Interviewer: What is the target, and where does the binder sit?

Designer: It is endoribonuclease YbeY from Bacillota. A 90-residue minibinder lays its second and third helices across a site of strands, loops and a helix, where acidic side chains lie among hydrophobic ones. All structures and binding outcomes here are computed predictions, not measurements.

Interviewer: The target sequence is: MTLHVEYLNEIDENSEEFQELLANVLQKAAEMEKTGSAEVSVTIVTKERIQEINSEYRQKDAVTDVISFAMEEMGEDETEIIGGEETRFLGDIIICLDVAKEQAEEYGHSIEREMGFLAVHGFLHLLGYDHLNEKDEKAMFGRQEEILEQYGLKR

The starting binder, our first lead, is: ELREEYLREFRRKLPIVERQVETIRETAKDSPDLLRRLNLPVQAFRFRMRRLAKNGNARKMVAFVRQQIAVLAAFGKKVVKAVEAARRAQ

The two are predicted to dock like this:
Amino acid sequence: MTLHVEYLNEIDENSEEFQELLANVLQKAAEMEKTGSAEVSVTIVTKERIQEINSEYRQKDAVTDVISFAMEEMGEDETEIIGGEETRFLGDIIICLDVAKEQAEEYGHSIEREMGFLAVHGFLHLLGYDHLNEKDEKAMFGRQEEILEQYGLKR
Amino acid sequence: ELREEYLREFRRKLPIVERQVETIRETAKDSPDLLRRLNLPVQAFRFRMRRLAKNGNARKMVAFVRQQIAVLAAFGKKVVKAVEAARRAQ
Repeated sequence: MTLHVEYLNEIDENSEEFQELLANVLQKAAEMEKTGSAEVSVTIVTKERIQEINSEYRQKDAVTDVISFAMEEMGEDETEIIGGEETRFLGDIIICLDVAKEQAEEYGHSIEREMGFLAVHGFLHLLGYDHLNEKDEKAMFGRQEEILEQYGLKR
Repeated sequence: ELREEYLREFRRKLPIVERQVETIRETAKDSPDLLRRLNLPVQAFRFRMRRLAKNGNARKMVAFVRQQIAVLAAFGKKVVKAVEAARRAQ
């Protein structure tokens, strides 16, 4: 089973700087989550652009680190759309590069580690993980750390 | 070209999505939580469709609108169920 990652860097469309990293870490996440054949998009943007997206689609006029747009309803275990082995589009993950850089410096780890963390975080949200309470929050963050460690992106 | 066939199929199916959203919105009109939950897939659809249209990928637009129809059909059933449960709790 293969996860297809559609990559776009809106800051520099010729840049592939994080493409291999994010495709590989998300493939690891998809394997551990047993998603089957699926597709996801990852888009790298500026602070201004993610603020525009947040405002237009989320009604929040603020810069943020990552936005995910899930195509399937979250929090439901019933996958009534299972048509065998057909590839399905899980959603879009939008990452603000400059916020990721600031967070990597603040937390004292590599930009690669931070970009991987944000991508996995967005990906788990597409799969219906949430942190509506402390138990779910700990489970989600624990899973994120497990995925990153298994891929080899250490603190 | 197969592109024109895909565009005709897309134009035929898009109104179905619009009608689904309208129906769900009316059913859930007194539930801010359900309306907020409807807004998530609606905004995801708007974002993705705008991106696909910019790239001219008619085949993916058809595949995506079909997926959205199925998602909204499933969500619509949950909305009806939730509204009925709320009425019984009163």

What does the replacement R50L do?

Designer: Arg50, on the binder's second helix, forms a salt bridge with target Glu56 and a hydrogen bond to Tyr57. With leucine, predicted affinity is far lower. The binder cannot be placed reliably, but a purely hydrophobic side chain probably suits these polar partners poorly.

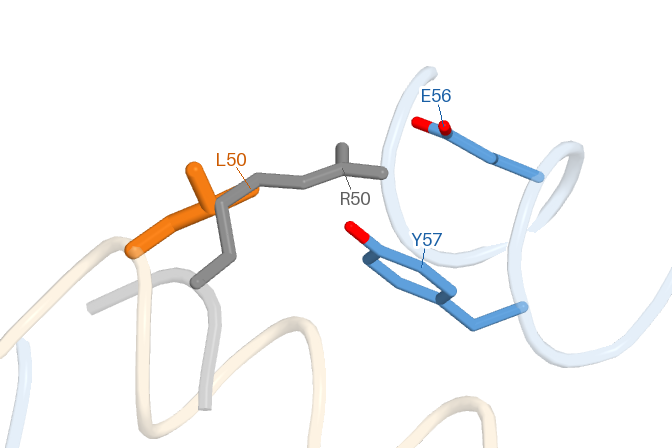
R50L near Glu56 and Tyr57, with the old side chain gray, the new one orange and target residues blue. Each close-up shows one of several predicted models, with close polar atoms joined by dashes; only those that persist from model to model count as bonds in the text.

Interviewer: What about R48Y with F64I?

Designer: Arg48 pairs with target Glu6 and Asp92 and rests on Phe89, while binder Phe64, on the third helix, meets target Met71 and Phe89. The calculation disfavors this variant. Its placement is uncertain; lost charge pairing may matter, though neither replacement is isolated.

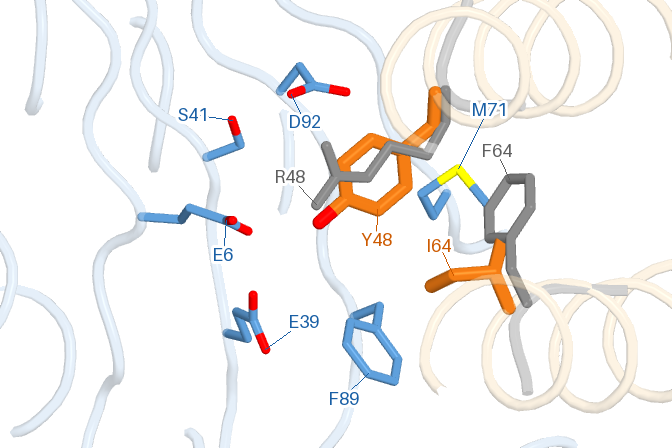
R48Y and F64I with target Glu6, Met71, Phe89 and Asp92.

Interviewer: And Q43R, F45W and R48P together?

Designer: Gln43 lies against target Tyr57, Phe45 grazes target Met71, and Arg48 holds its acidic partners. By the model, this variant is less likely to bind. No dependable complex emerges, but proline removes a charge and may distort the helix.

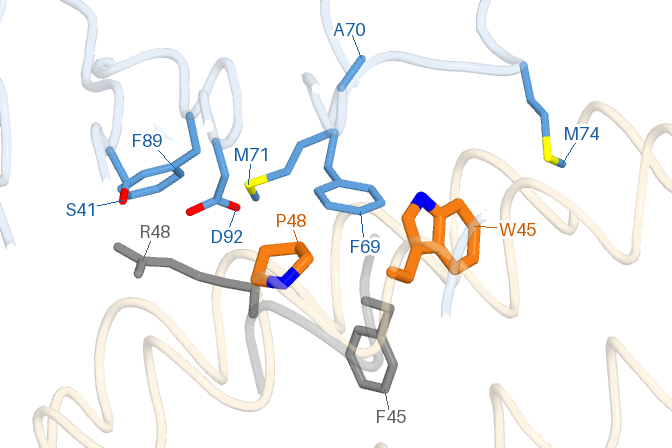
R48P and F45W near target Met71, Phe89 and Asp92.

Interviewer: How do Q43E, A44L and R51K fare?

Designer: Besides Gln43's contact with target Tyr57, Ala44 nestles against target Phe69 and Met71, and Arg51 hydrogen-bonds to target Thr43. Predicted affinity is much lower. Without a trustworthy structure, crowding by leucine and repulsion of glutamate by an acidic surface are only possibilities.

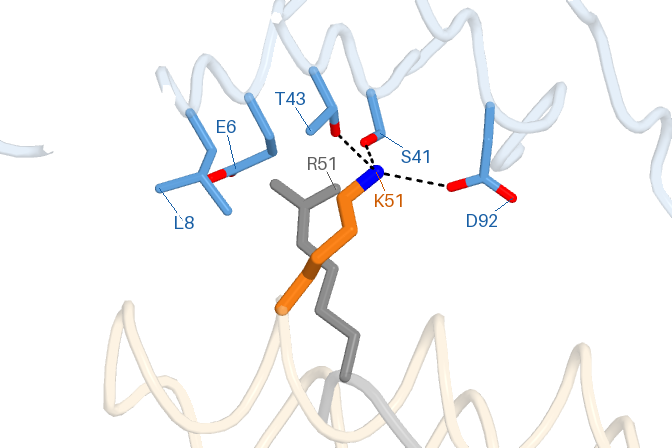
R51K near target Glu6, Thr43 and Asp92.

Interviewer: What happens with A63R?

Designer: Ala63, on the third helix, has no lasting contact with the target. The replacement is strongly favored by the calculation, giving a new lead. Arg63 pairs with target Glu39, which binder Lys60 releases, and binder Arg51 gains a salt bridge to target Asp92. A long, positive side chain apparently reaches an acid that alanine cannot.

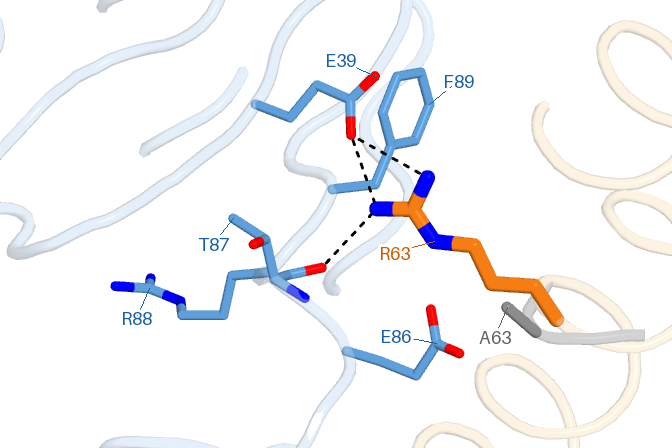
A63R near target Glu39, Glu86 and Thr87.

Interviewer: And N55Q with F64I?

Designer: Asn55 has no steady partner, and Phe64 rests on target Phe89. Predicted affinity is higher, so both replacements join the current lead. Gln55 brushes target Glu6, and Ile64 keeps the Phe89 contact. Binder Ala44 gains target Ala70, while binder Lys60 and Arg66 pair with target Glu39 and Glu86, respectively. Smaller isoleucine may let the helices settle differently, but the credit cannot be divided.

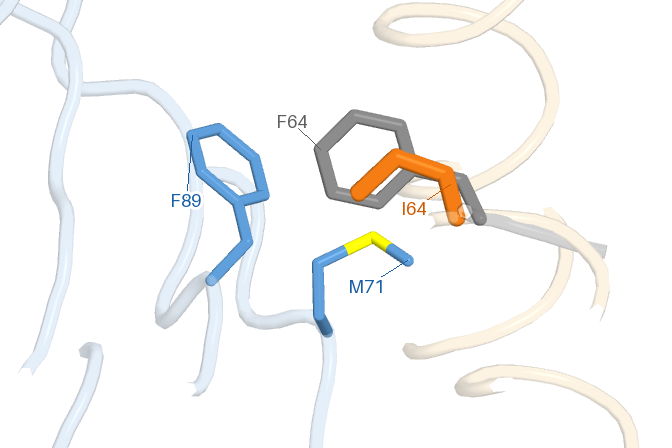
F64I beside target Met71 and Phe89.

Interviewer: What does R50H do?

Designer: In the current lead, Arg50 pairs with target Glu56. Predicted affinity is about the same, and the lead stays. His50 hydrogen-bonds to target Tyr57, suggesting that one polar contact can stand in for another.

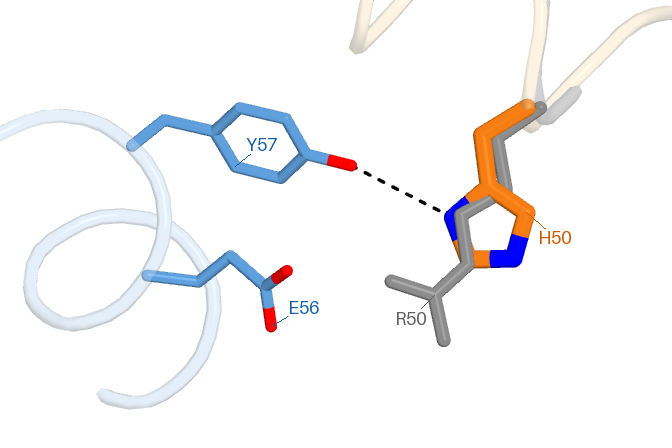
R50H beside target Glu56 and Tyr57.

Interviewer: How about P41W, R50M and R63L?

Designer: Pro41 skims target Ala70 and Met71, Arg50 pairs with target Glu56, and Arg63 engages target Glu39 and the Thr87 backbone. The combination is disfavored by the calculation. Trp41 lies against target Met71 and Met74, but Met50 only grazes target Tyr57 and Leu63 has no steady partner. The lost polar contacts probably outweigh the added packing.

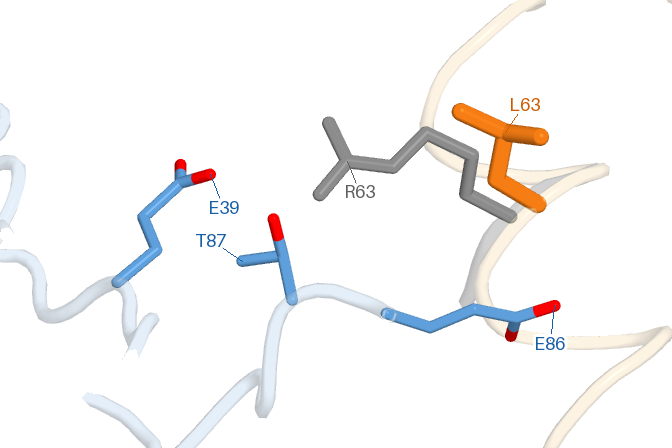
R63L near target Glu39, Glu86 and Thr87.

Interviewer: And R37V, R48F and K78M?

Designer: All three original residues pair with target acids: Arg37 with Glu73, Arg48 with Glu6 and Asp92, and Lys78 with Glu73 and Glu78. The model finds binding far less likely. Val37 loses contact and Met78 merely brushes target Gly75. Phe48 fits against target Phe69, Met71, Phe89, Gly91 and Asp92, yet that packing seemingly cannot replace the salt bridges.

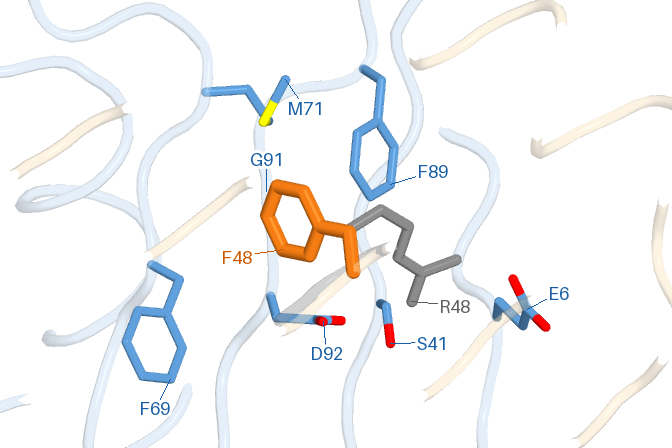
R48F among target Glu6, Phe69, Met71, Phe89 and Asp92.

Interviewer: What comes of F47Y with V71N?

Designer: Phe47 sits among target Ile53, Tyr57, Phe69, Asp92 and Ile94, and binder Val71 touches target Glu72. The calculation has no clear preference, so neither is kept. Tyr47 has the same neighbors, presumably because the ring is preserved, while Asn71 lightly touches target Met71 and Glu72.

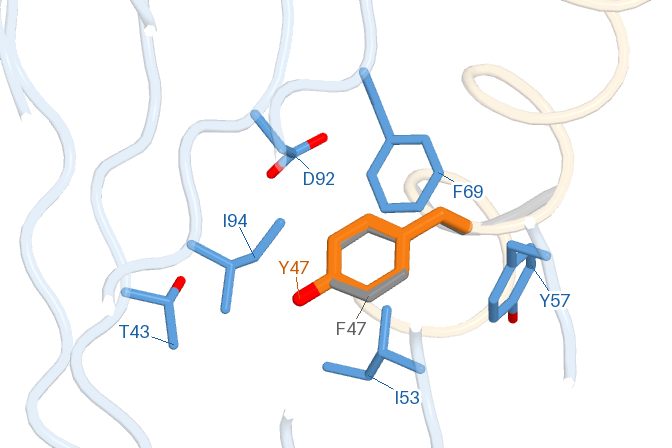
F47Y among target Ile53, Tyr57, Phe69 and Ile94.

Interviewer: And E1S?

Designer: Glu1 begins the binder chain and has no steady target contact. Predicted affinity is essentially unchanged, as is the lead. Serine makes no contact either, so the position is probably too remote to matter.

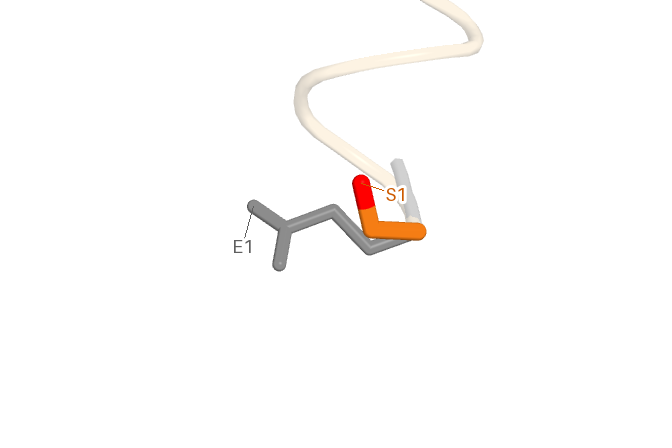
E1S, with no target residue close enough to draw.

Interviewer: What about R63H with K78E?

Designer: Arg63 engages target Glu39 and the Thr87 backbone, while Lys78 pairs with target Glu73 and Glu78. This variant has lower predicted affinity. His63 keeps the backbone bond and hydrogen-bonds to target Glu86, but gives up the salt bridge. The binder's new Glu78 lies near the target's Asp77 and Glu78, so repulsion may add to the cost.

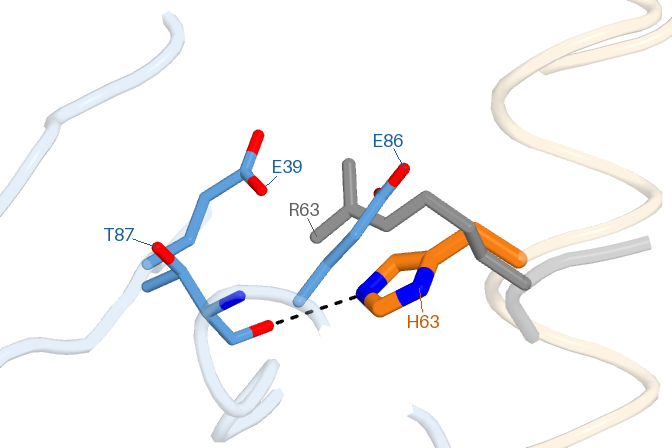
R63H near target Glu39, Glu86 and Thr87.

Interviewer: How do A44F and A74L fare?

Designer: Ala44 fits against target Phe69, Ala70 and Met71, whereas Ala74 just reaches target Glu80. The calculation strongly disfavors the pair. It yields no reliable arrangement, though a ring at binder position 44 plausibly overfills a space suited to a methyl group.

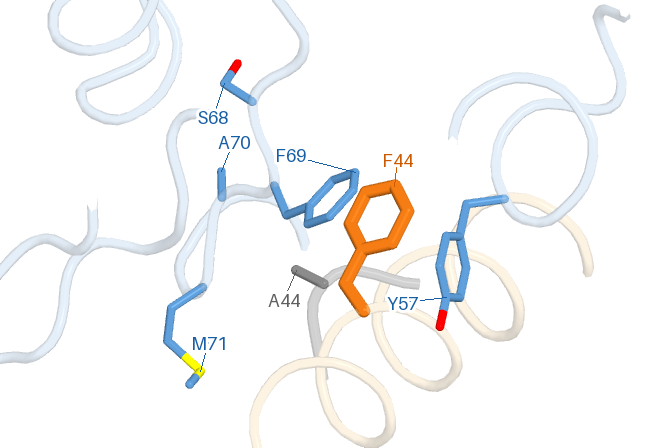
A44F near target Phe69, Ala70 and Met71.

Interviewer: And L40D, P41L and R50H?

Designer: Leu40 and Pro41 both skim target Ala70, the proline also grazes Met71, and Arg50 pairs with target Glu56. By the model this variant is more likely to bind, and it becomes the current lead. Asp40 remains marginal, Leu41 lies against target Glu72 and Glu73, and His50 both rests on and hydrogen-bonds to target Tyr57. Since R50H alone is neutral, leucine's packing is a plausible contributor, although it is not isolated.

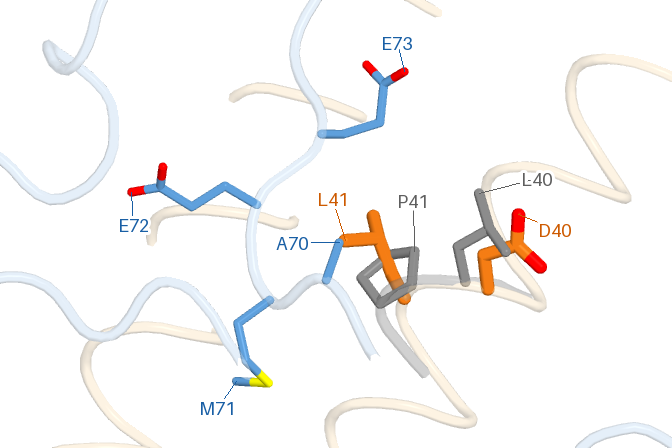
P41L and L40D beside target Ala70, Met71, Glu72 and Glu73.

Interviewer: What does K78N do?

Designer: Lys78 now engages both the side chain and backbone of target Glu73. Predicted affinity holds about level, and lysine stays. Asn78 only brushes target Gly75, while binder Phe45 gains packing against target Met71. This salt bridge appears dispensable.

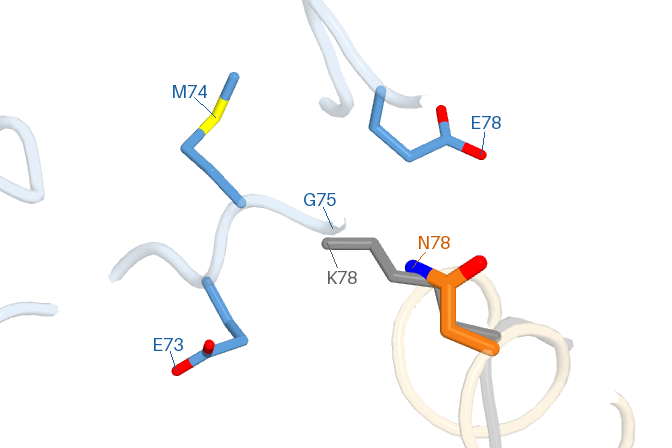
K78N near target Glu73, Gly75 and Glu78.

Interviewer: And F47V?

Designer: Phe47 still occupies the target pocket of Ile53, Tyr57, Phe69, Asp92 and Ile94. Valine gives lower predicted affinity. It reaches only Tyr57 and Phe69, and binder His50 loses its hydrogen bond to target Tyr57. The short side chain probably leaves the pocket underfilled.

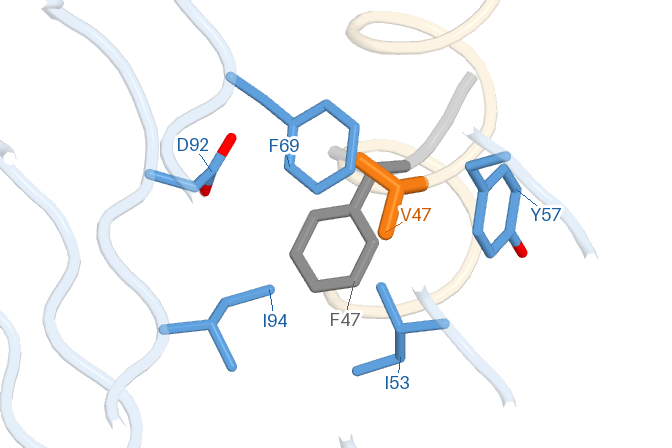
F47V among target Ile53, Tyr57, Phe69 and Ile94.

Interviewer: How about F47Y with A70R?

Designer: Phe47 fills that pocket, and the binder's Ala70 has no regular partner. The model rates binding about equally likely, so the lead stands. Tyr47 preserves the ring's contacts and Arg70 pairs with target Glu85, a salt bridge perhaps too peripheral to add much.

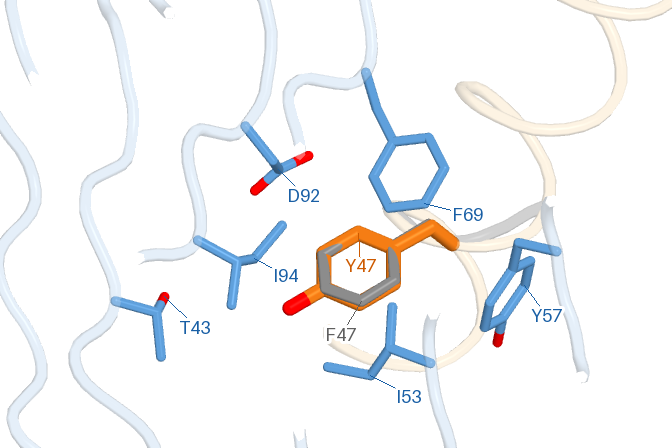
F47Y with target Thr43, Tyr57, Phe69 and Asp92.

Interviewer: What happens with Q67H and F75I?

Designer: Gln67 hydrogen-bonds to the backbone of target Phe89, and Phe75 lies against target Glu73. The pair is disfavored by the calculation. His67 touches Phe89 without that bond, and Ile75 shifts to target Met74. Target Glu73 loses its salt bridge with binder Arg37 and sits near binder Asp40, so disturbed loop contacts may share the blame.

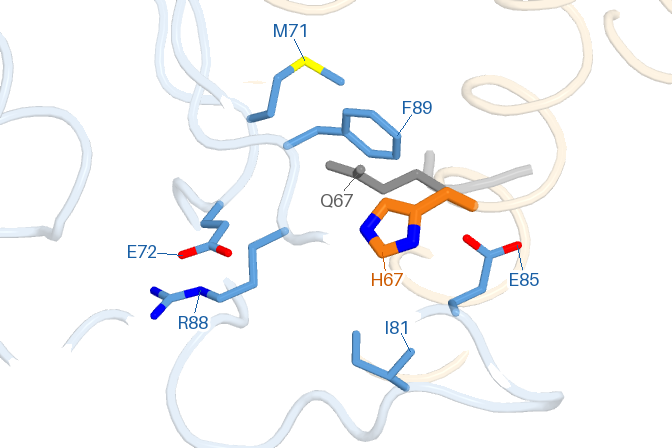
Q67H near target Met71, Arg88 and Phe89.

Interviewer: Which design ranks highest overall?

Designer: The one carrying L40D, P41L, R50H, N55Q, A63R and F64I. Its predicted affinity is far higher than the starting binder's, and its interface is modelled with confidence. Its sequence is: ELREEYLREFRRKLPIVERQVETIRETAKDSPDLLRRLNDLVQAFRFRMHRLAKQGNARKMVRIVRQQIAVLAAFGKKVVKAVEAARRAQ

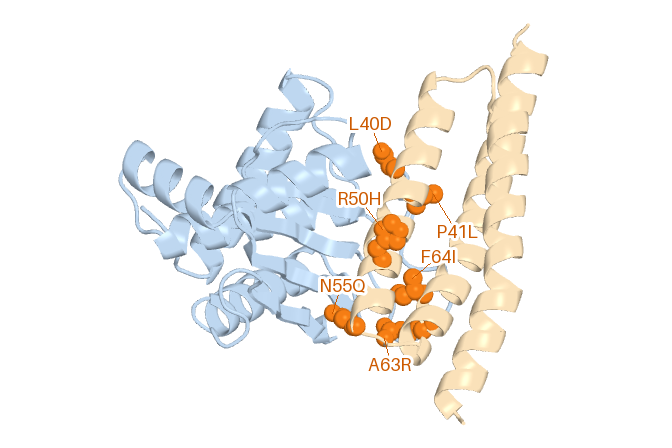
The final complex, with the target pale blue, the binder pale orange and side chains that differ from the start as orange spheres.

Interviewer: What does this target want from a binder?

Designer: The predictions favor a packed center ringed by positive charge. On the binder's second helix, that means phenylalanine or tyrosine at 47, a small alanine at 44, and arginine at 48 facing target Glu6 and Asp92. Binder position 50 suits a hydrogen-bonding arginine or histidine, and leucine at 41 may help cover the target's Glu72 and Glu73.

On the third helix, arginine at 63, reaching target Glu39, has the clearest support. The preferred design also keeps Ile64 and Gln67 against target Phe89, and Phe75 against target Glu73.

The calculation argues against valine at 47 and leucine at 50. Less certainly, because those replacements come in groups, it disfavors bulk at 44, losing arginine at 48 or 63, and an acid at 78 beside the target's acidic loop.